# Designing an antibody Fv against the copper chaperone CopZ

The site on this clostridial CopZ poses a problem of mixed chemistry. Its helices and loops expose histidines, asparagines and acidic side chains among a few leucines, so a binder must cover the surface while satisfying the polar groups it buries. All structures and binding effects here are model predictions, and experiments could show otherwise.

Target sequence: MEKKLLIEGMSCNHCVNHVRTALTEDIKGVEVREVSLDGKYAIVNMDDSVKEEELKALIEDLGFQLIAIQ

Starting Fv: VH: QVQLQQSGAELVRPGTSVKISCKASGYKFNYGHIGWVKQRPGHGLEWIGDILPLKGSTNYNEKFKGKATLTADTSSSTAYMQLSSLTSEDSAVYFCATEAFGNVYWGQGTTLTVSS VL: DIQMTQSSSSFSVSLGDRTTITCKASEDIRSTVAWFQQKPGNAPRLLISGASTLATGVPSRFSGSGSGKDYTLSITSLQTEDVATYYCQQQRSDVYTFGGGTKLEIK

Predicted structure:
Amino acid sequence: MEKKLLIEGMSCNHCVNHVRTALTEDIKGVEVREVSLDGKYAIVNMDDSVKEEELKALIEDLGFQLIAIQ
Amino acid sequence: QVQLQQSGAELVRPGTSVKISCKASGYKFNYGHIGWVKQRPGHGLEWIGDILPLKGSTNYNEKFKGKATLTADTSSSTAYMQLSSLTSEDSAVYFCATEAFGNVYWGQGTTLTVSS
Amino acid sequence: DIQMTQSSSSFSVSLGDRTTITCKASEDIRSTVAWFQQKPGNAPRLLISGASTLATGVPSRFSGSGSGKDYTLSITSLQTEDVATYYCQQQRSDVYTFGGGTKLEIK
């Protein structure tokens, strides 16, 4: 199912790639559709098995903040 | 915790090549870009380019295309920059840098002296 | 490439004073700018990211502002350890670029 992750702190071109790569490689069951620097979000498709706490922990480990999942 | 350890100073002759290493630890090397920066004495900071180790993909400042070649070895968490056809204009301190945990971490710098 | 211009290459400021360092981009960079401090013999140190976000461990007398093409680093209550060269860097495009640097001296 598709989710929109609202992310604060992505303030650089390389930051987008950090988020995309971490979501793709570190969480099984997540497929990245888009990461937007200007929009401050990531769009993902994720399995029912993926926990929102796991997404939050991952984003915060990169130095960003997960504000909401929509 | 995050460390970028660069190879030691180099004294080389014009027309040769040199390869500077940047060994990373304390973060996920494969996922973060490694940037390379030149600083000549009395000059400012100059961005050379960057590499994403996971994919080996690179972006070069046009000024350094044909001069610098960036590579990464994911098994050793080490990034490399090769500088070719060296001239006195290549004499500088070279830094590697990476973004991790909301900060930017830098290597200690590698001094290159090109002298005849 | 996006060019970054720091119009002042150096200036002297009294201890305890406030100073500002400016940086102009050749195109709108939507606040994707960082500020770095560099002291002689050392690697640069991140001060500000995203135009206004203070990096961890950086004293609150440093602040950043600006939008579009025009950005400012402010230092209040200047200390002796603030003697350094300050660089802006755009992080918007695939190839990052630095401004020319501004050397801050205390008279």
């Amino acid at each position: 199912m598709e989710k929109k992750l609202l992310i604060e702190g992505m303030s650089c071109n390389h930051c987008v790639n950090h988020v995309r790569t971490a979501l793709t490689e570190d969480i099984k069951g997540v497929e990245v559709r888009e990461v937007s620097l200007d929009g401050k979000y990531a769009i993902v498709n994720m399995d029912d098995s993926v926990k929102e706490e796991e997404l939050k922990a991952l984003i915060e480990d990169l130095g960003f903040q997960l504000i909401a999942i929509q | 915790q995050v460390q970028l350890q660069q190879s030691g100073a180099e004294l080389v002759r014009p027309g040769t090549s040199v390869k500077i290493s940047c060994k990373a630890s304390g973060y996920k090397f494969n996922y973060g870009h490694i940037g390379w920066v030149k600083q000549r004495p009395g000059h400012g900071l100059e961005w050379i380019g960057d590499i994403l180790p996971l994919k080996g993909s690179t972006n070069y400042n046009e000024k350094f295309k044909g001069k610098a070649t960036l590579t990464a070895d994911t098994s050793s968490s080490t990034a490399y920059m090769q500088l070719s056809s060296l001239t006195s204009e290549d004499s500088a301190v070279y830094f590697c840098a990476t973004e991790a945990f909301g900060n930017v971490y830098w290597g200690q710098g590698t001094t290159l002296t090109v002298s005849s | 490439d996006i060019q970054m211009t720091q119009s002042s290459s150096s200036f002297s400021v009294s201890l305890g004073d406030r100073t500002t360092i400016t940086c102009k981009a050749s195109e709108d960079i939507r606040s994707t700018v960082a500020w770095f401090q560099q002291k002689p013999g050392n690697a640069p140190r991140l001060l500000i990211s995203g135009a206004s976000t203070l990096a961890t461990g950086v004293p609150s007398r440093f602040s950043g502002s600006g939008s579009g093409k025009d950005y400012t680093l402010s230092i209040t209550s200047l200390q002796t350890e603030d003697v350094a060269t300050y660089y802006c860097q755009q992080q918007r495009s695939d190839v990052y670029t630095f401004g020319g640097g501004t050397k801050l001296e205390i008279k």

Numbering is sequential along each chain, not by an antibody scheme. Binder residues carry VH or VL, and unprefixed residues belong to CopZ. Each mutant is built on and compared with the current lead, initially the starting Fv.

## 1. VL Tyr96Phe

In CDR-L3, VL Tyr96 rests against Asn13 and His14 and hydrogen-bonds to both the side chain and backbone of His14. With phenylalanine, the mutant is predicted to bind worse. The ring still meets His14, but the bonds go with the hydroxyl, which probably explains the drop.

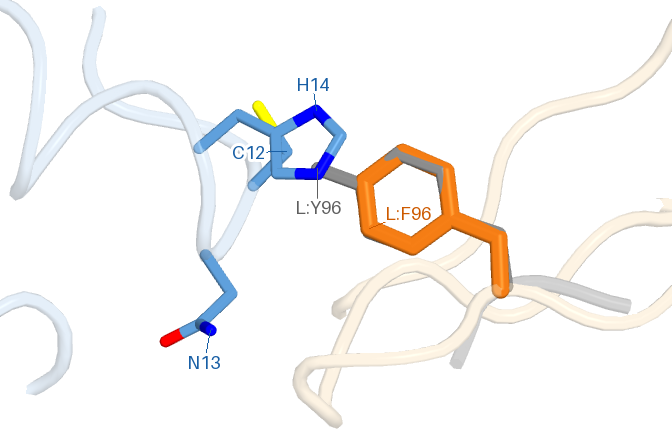
VL Tyr96Phe beside Cys12, Asn13 and His14, with the old side chain gray, the new one orange and target residues blue. Throughout, dashed lines are the polar contacts of just the one model drawn; the description keeps to bonds found in a majority of the models.

## 2. VH Lys28Val/VH Tyr31Ser/VL Ser49Asp

In CDR-H1, VH Lys28 forms a salt bridge with Asp26, while VH Tyr31 hydrogen-bonds to it and covers Thr21 and Glu25. Framework VL Ser49 grazes Ser11. The mutant ranks far lower. The model cannot place it reliably, so its contacts are unknown, though removing both partners of Asp26 is a plausible cause.

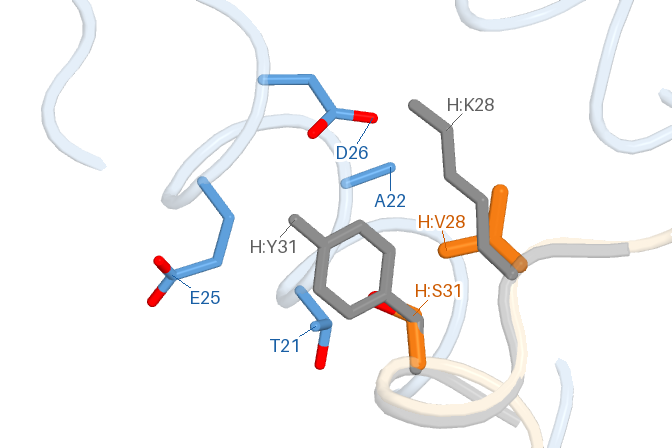
VH Tyr31Ser and VH Lys28Val, laid onto the earlier design's pose, near Thr21, Glu25 and Asp26.

## 3. VL Thr32Ile

VL Thr32, in CDR-L1, lies against Leu37. The modelled interaction gets weaker with isoleucine. It reaches Cys12 as well, but VL Arg92 loses a backbone hydrogen bond to Asn13 and VH Trp47 leaves His14. The extra bulk may shift its neighbours.

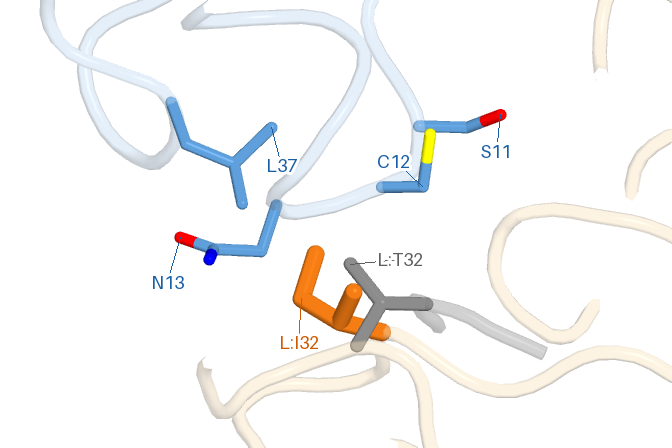
VL Thr32Ile with Ser11, Cys12, Asn13 and Leu37.

## 4. VH Gly32Tyr

VH Gly32, in CDR-H1, only brushes His18. The tyrosine mutant is expected to be a stronger binder and becomes the current lead. Its ring lies against His18 and Leu62, apparently filling space that glycine leaves empty. VH His33 also gains a hydrogen bond to Asn17, and VH Phe101 meets Asp61.

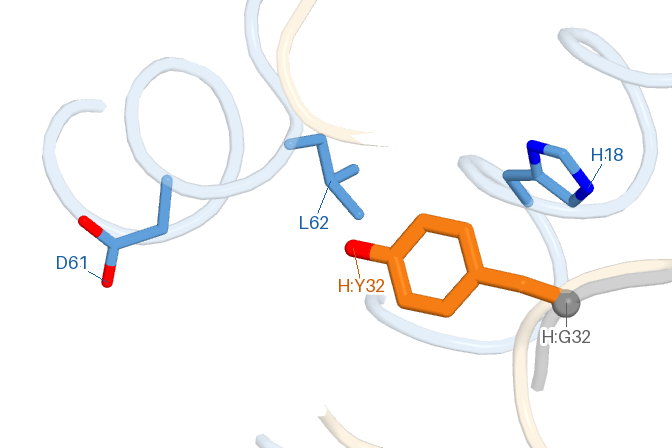
VH Gly32Tyr with His18, Asp61 and Leu62.

## 5. VH Leu52Ile/VL Ser49Asn/VL Tyr96Trp

VH Leu52, in CDR-H2, skims Asn17 and Thr21, VL Ser49 grazes Ser11, and VL Tyr96 bonds to His14. This combination is predicted to bind much worse. The isoleucine contacts Asn17, the asparagine bonds to Ser11, and the tryptophan touches Cys12 and His14 while bonding to Asn13. These gains seemingly fail to replace the tyrosine's bonds to His14, although no edit is isolated.

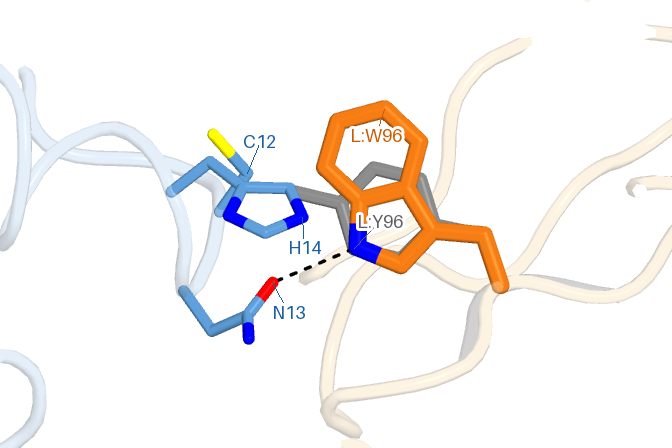
VL Tyr96Trp with Cys12, Asn13 and His14.

## 6. VL Tyr96Gln

This edit alone replaces the ring and hydroxyl that engage His14 with a flexible amide. The modelled interaction gets much weaker. Glutamine touches His14 without bonding to it, and VH Trp47 loses its contact there. Polarity is apparently insufficient without the right reach and geometry.

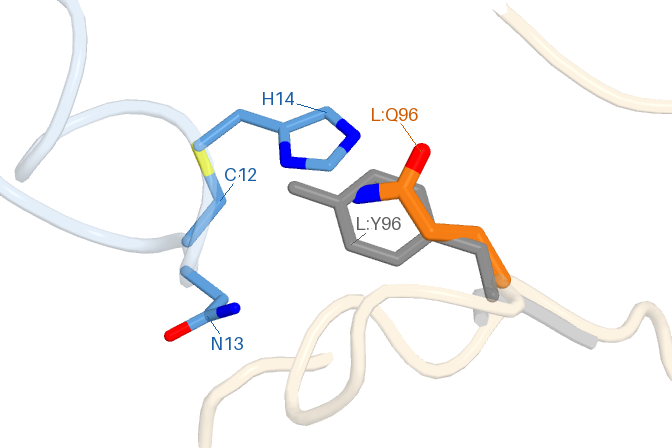
VL Tyr96Gln with Cys12, Asn13 and His14.

## 7. VH Leu54Ile/VH Phe101Arg

VH Leu54, in CDR-H2, touches Glu25. VH Phe101, in CDR-H3, rests on Asp61 and bonds backbone to backbone with Leu62. The pair ranks higher and is carried forward. Isoleucine adds Thr21, VH Leu52 settles against Asn17, and VH Gly102 takes over the bond to Leu62. Arginine only skirts Asp61, Leu62 and Gly63, with no salt bridge. Closer helix packing or general attraction to an acidic surface could be responsible.

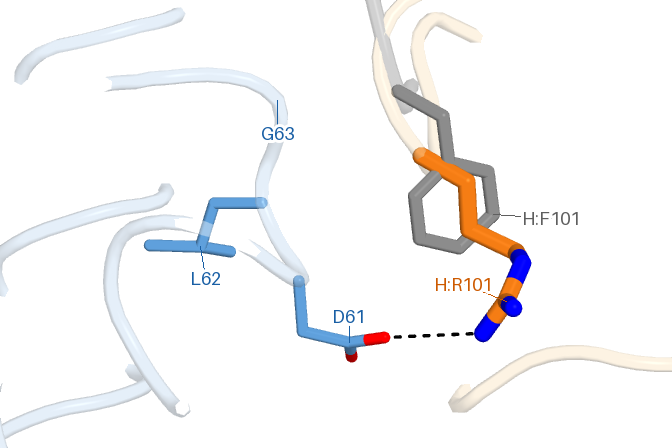
VH Phe101Arg with Asp61, Leu62 and Gly63.

## 8. VH Tyr31His/VH His33Tyr/VH Leu52Phe

VH Tyr31 covers Thr21, Ala22, Glu25 and Asp26, bonding to the last. VH His33, also in CDR-H1, touches His14 and His18 and bonds to Asn17 and, through backbone, His18. VH Leu52 contacts Asn17. Predicted to bind better, this mutant becomes the current lead.

VH His31 covers less but retains the Asp26 bond. VH Tyr33 keeps its predecessor's bonds and joins VH Phe52 against Asn17, while VH Glu99 now touches and bonds to His14. Larger rings may fit this helix more snugly, but the credit cannot be divided.

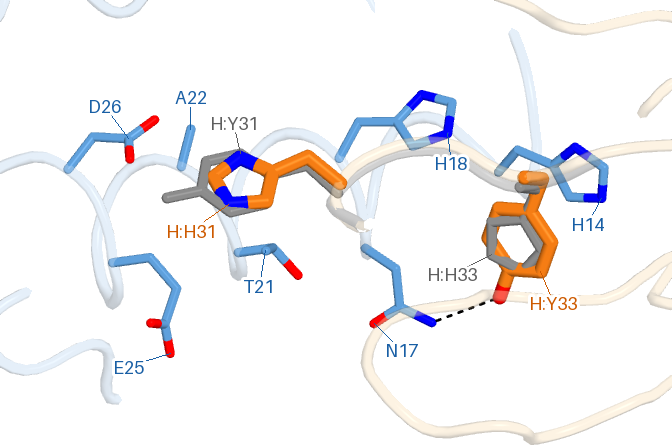
VH Tyr31His and VH His33Tyr with His14, Asn17, His18, Thr21, Glu25 and Asp26.

## 9. VL Arg30Leu/VL Thr32Ile/VL Arg92Tyr

VL Arg30 in CDR-L1 and VL Arg92 in CDR-L3 both form salt bridges with Asp38, and VL Thr32 now touches Ser11. A weaker binder is expected from these edits. Isoleucine spreads over Ser11, Cys12 and Leu37, and tyrosine preserves the backbone bond to Asn13, but both salt bridges vanish. Nonpolar contact seems a poor trade for that charge pairing.

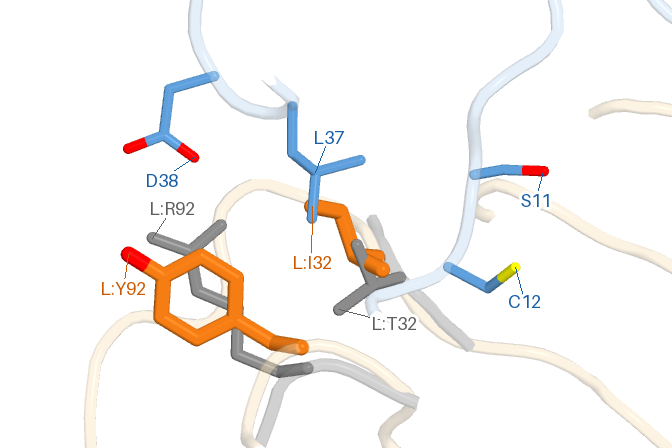
VL Thr32Ile and VL Arg92Tyr with Ser11, Cys12, Leu37 and Asp38.

## 10. VH Arg101Gln/VL Asp94Gly/VL Tyr96Trp

VH Arg101 skirts Asp61 through Gly63, VL Asp94 in CDR-L3 grazes Asn13, and VL Tyr96 bonds to His14. The mutant ranks much lower. Glycine gains a backbone bond to Ser11, and glutamine sits loosely by Thr21 and Glu25, suggesting a shifted pose. Tryptophan again meets His14 without bonding to it, a likely contributor.

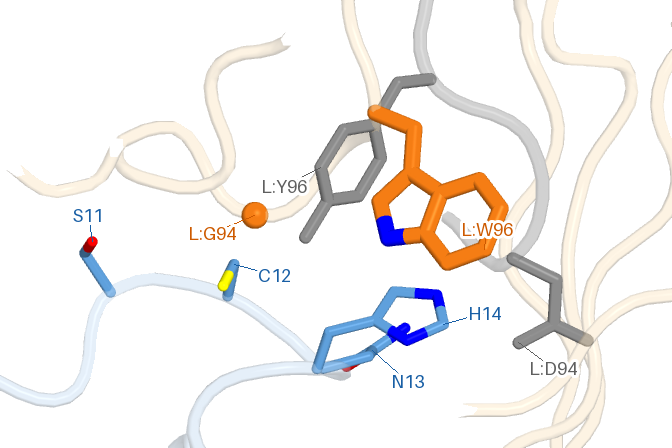
VL Tyr96Trp and VL Asp94Gly with Ser11, Cys12, Asn13 and His14.

## 11. VH His31Arg/VH Glu99Met

VH His31 touches Thr21 and Glu25 and bonds to Asp26, while VH Glu99, in CDR-H3, bonds to His14. Predicted binding is about the same, and the current lead stays. Arginine forms a salt bridge with Asp26 but leaves Thr21, and methionine trades His14 for Cys12. Gains and losses may cancel.

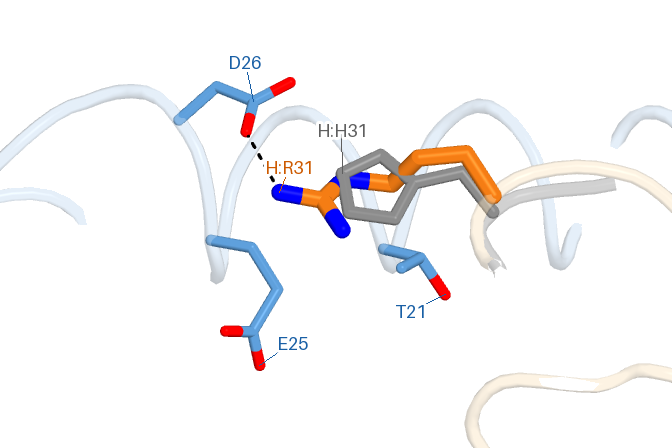
VH His31Arg with Thr21, Glu25 and Asp26.

## 12. VH Tyr32His

VH Tyr32 spans His18 and Leu62. With histidine, the modelled interaction is essentially unchanged, so tyrosine stays. The smaller ring keeps only His18, and VH Glu99 disengages from His14. Covering His18 may be this position's main contribution.

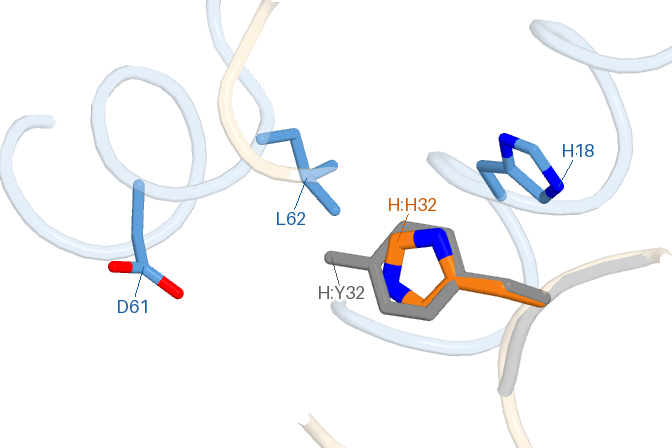
VH Tyr32His with His18, Asp61 and Leu62.

## 13. VH Tyr33Asn/VL Thr32Ser

VH Tyr33 lies across His14, Asn17 and His18, bonding to the latter two, and VL Thr32 touches Ser11. The smaller pair is predicted to bind worse. Asparagine bonds to Asn17 and His18 but packs only against His14, while serine bonds to the Ser11 backbone. VH Glu99 loses His14. The added hydrogen bonds apparently do not repay the lost coverage.

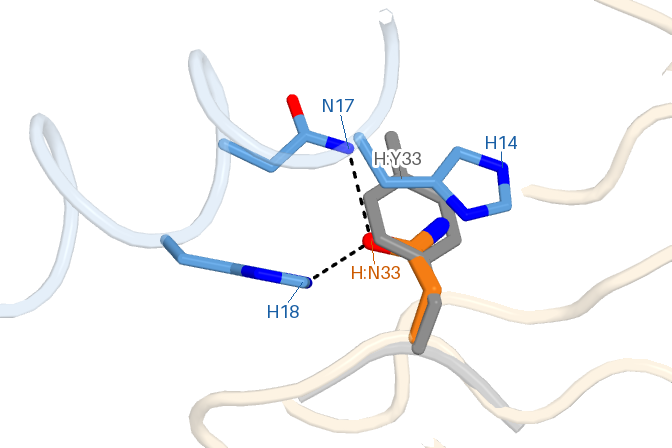
VH Tyr33Asn with His14, Asn17 and His18.

## 14. VH Tyr33Phe/VL Val33Lys/VL Ser93Thr

VH Tyr33 covers the helix and bonds to Asn17. VL Val33 in CDR-L1 grazes Ser11, as VL Ser93 in CDR-L3 does Asn13. This mutant ranks lower. Phenylalanine preserves the packing but loses the Asn17 bond, lysine finds no stable partner, and threonine stays marginal. The missing hydroxyl may matter, though VH Glu99 also loses His14 and VL Arg92 its bond to Asn13.

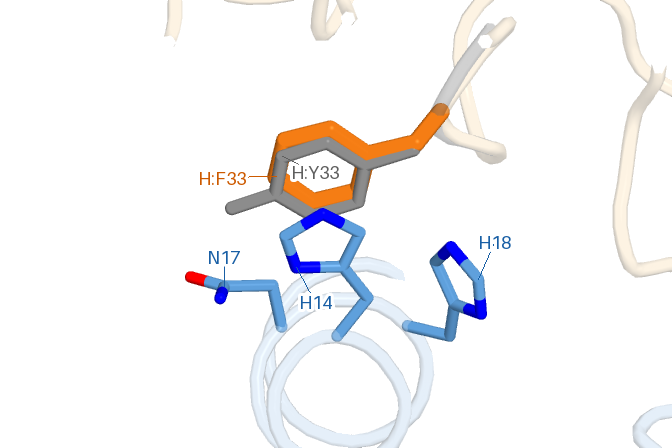
VH Tyr33Phe with His14, Asn17 and His18.

## 15. VL Arg30Tyr/VL Gly50Ser/VL Tyr96Ser

VL Arg30 pairs with Asp38, VL Gly50 in CDR-L2 makes a backbone bond to Ser11, and VL Tyr96 holds Asn13 and His14. The result is expected to be a far weaker binder. VL Tyr30 and VL Ser96 make no lasting contact, and VL Ser50 merely brushes Gly9 and Ser11. Serine's hydroxyl probably cannot reach His14, one of several simultaneous losses.

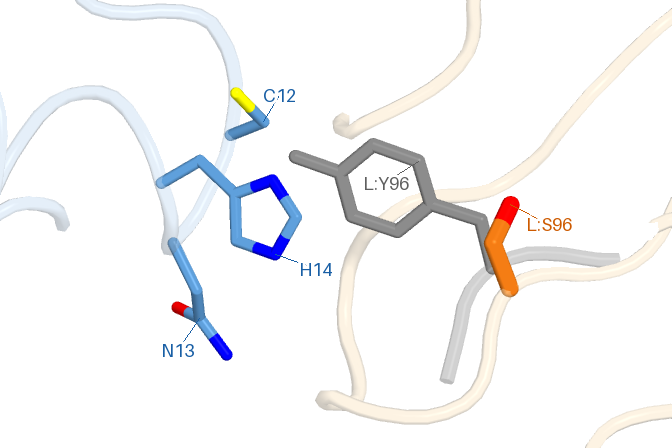
VL Tyr96Ser with Cys12, Asn13 and His14.

## 16. VH Glu99Asp/VH Arg101His

VH Glu99 bonds to His14, and VH Arg101 sits loosely by Asp61 through Gly63. The mutant ranks about level and is not adopted. The shorter aspartate loses the His14 bond, while histidine gains one to the Asp61 backbone, possibly an even exchange.

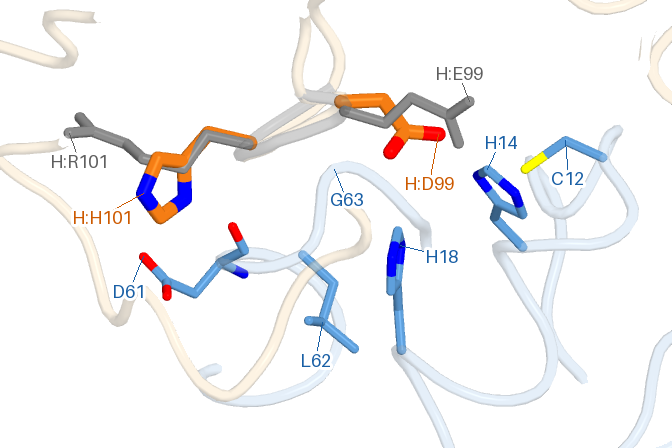
VH Glu99Asp and VH Arg101His with Cys12, His14, His18, Asp61, Leu62 and Gly63.

## The resulting design

The best design is mutant 8, which carries VH Tyr31His/Gly32Tyr/His33Tyr/Leu52Phe/Leu54Ile/Phe101Arg and an unchanged VL. It is predicted to bind far better than the starting Fv, with a confidently modelled interface.

Final Fv: VH: QVQLQQSGAELVRPGTSVKISCKASGYKFNHYYIGWVKQRPGHGLEWIGDIFPIKGSTNYNEKFKGKATLTADTSSSTAYMQLSSLTSEDSAVYFCATEARGNVYWGQGTTLTVSS VL: DIQMTQSSSSFSVSLGDRTTITCKASEDIRSTVAWFQQKPGNAPRLLISGASTLATGVPSRFSGSGSGKDYTLSITSLQTEDVATYYCQQQRSDVYTFGGGTKLEIK

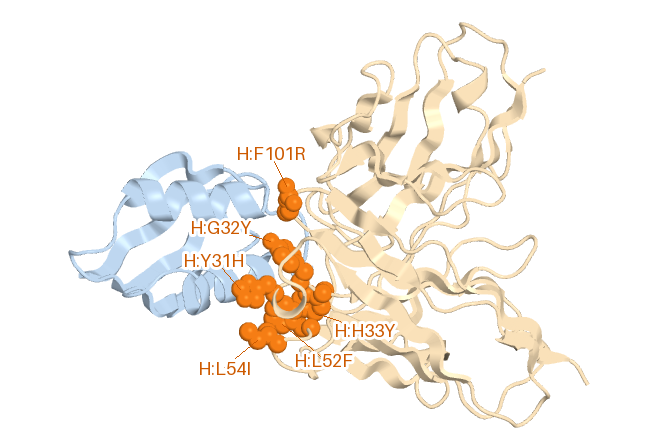
The final complex, with CopZ pale blue, the Fv pale orange and side chains that differ from the start as orange spheres.

## What CopZ wants from a binder

The predictions favor surrounding His14 with rings and hydrogen-bonding groups. VL Tyr96 is the clearest requirement, since every mutant replacing it ranks lower. VH Trp47 and VH Asp50 accompany it but are untested, while VH Glu99 appears replaceable.

Along the same helix, they favor tyrosine or histidine at VH 32 over His18, and tyrosine at VH 33 for both coverage and a bond to Asn17. VH Phe52 and VH Ile54 extend the packing to Thr21 and Glu25, though their individual value is unresolved. VH 101 appears to tolerate arginine or histidine.

The acidic residues seem to need partners: VH Lys28 and a hydrogen-bond donor at VH 31 for Asp26, and VL Arg30 and VL Arg92 for Asp38, although this evidence comes from combined edits. The predictions argue against stripping those partners, putting isoleucine at VL 32, or giving up the bonds to His14 at VL 96 for new contacts elsewhere.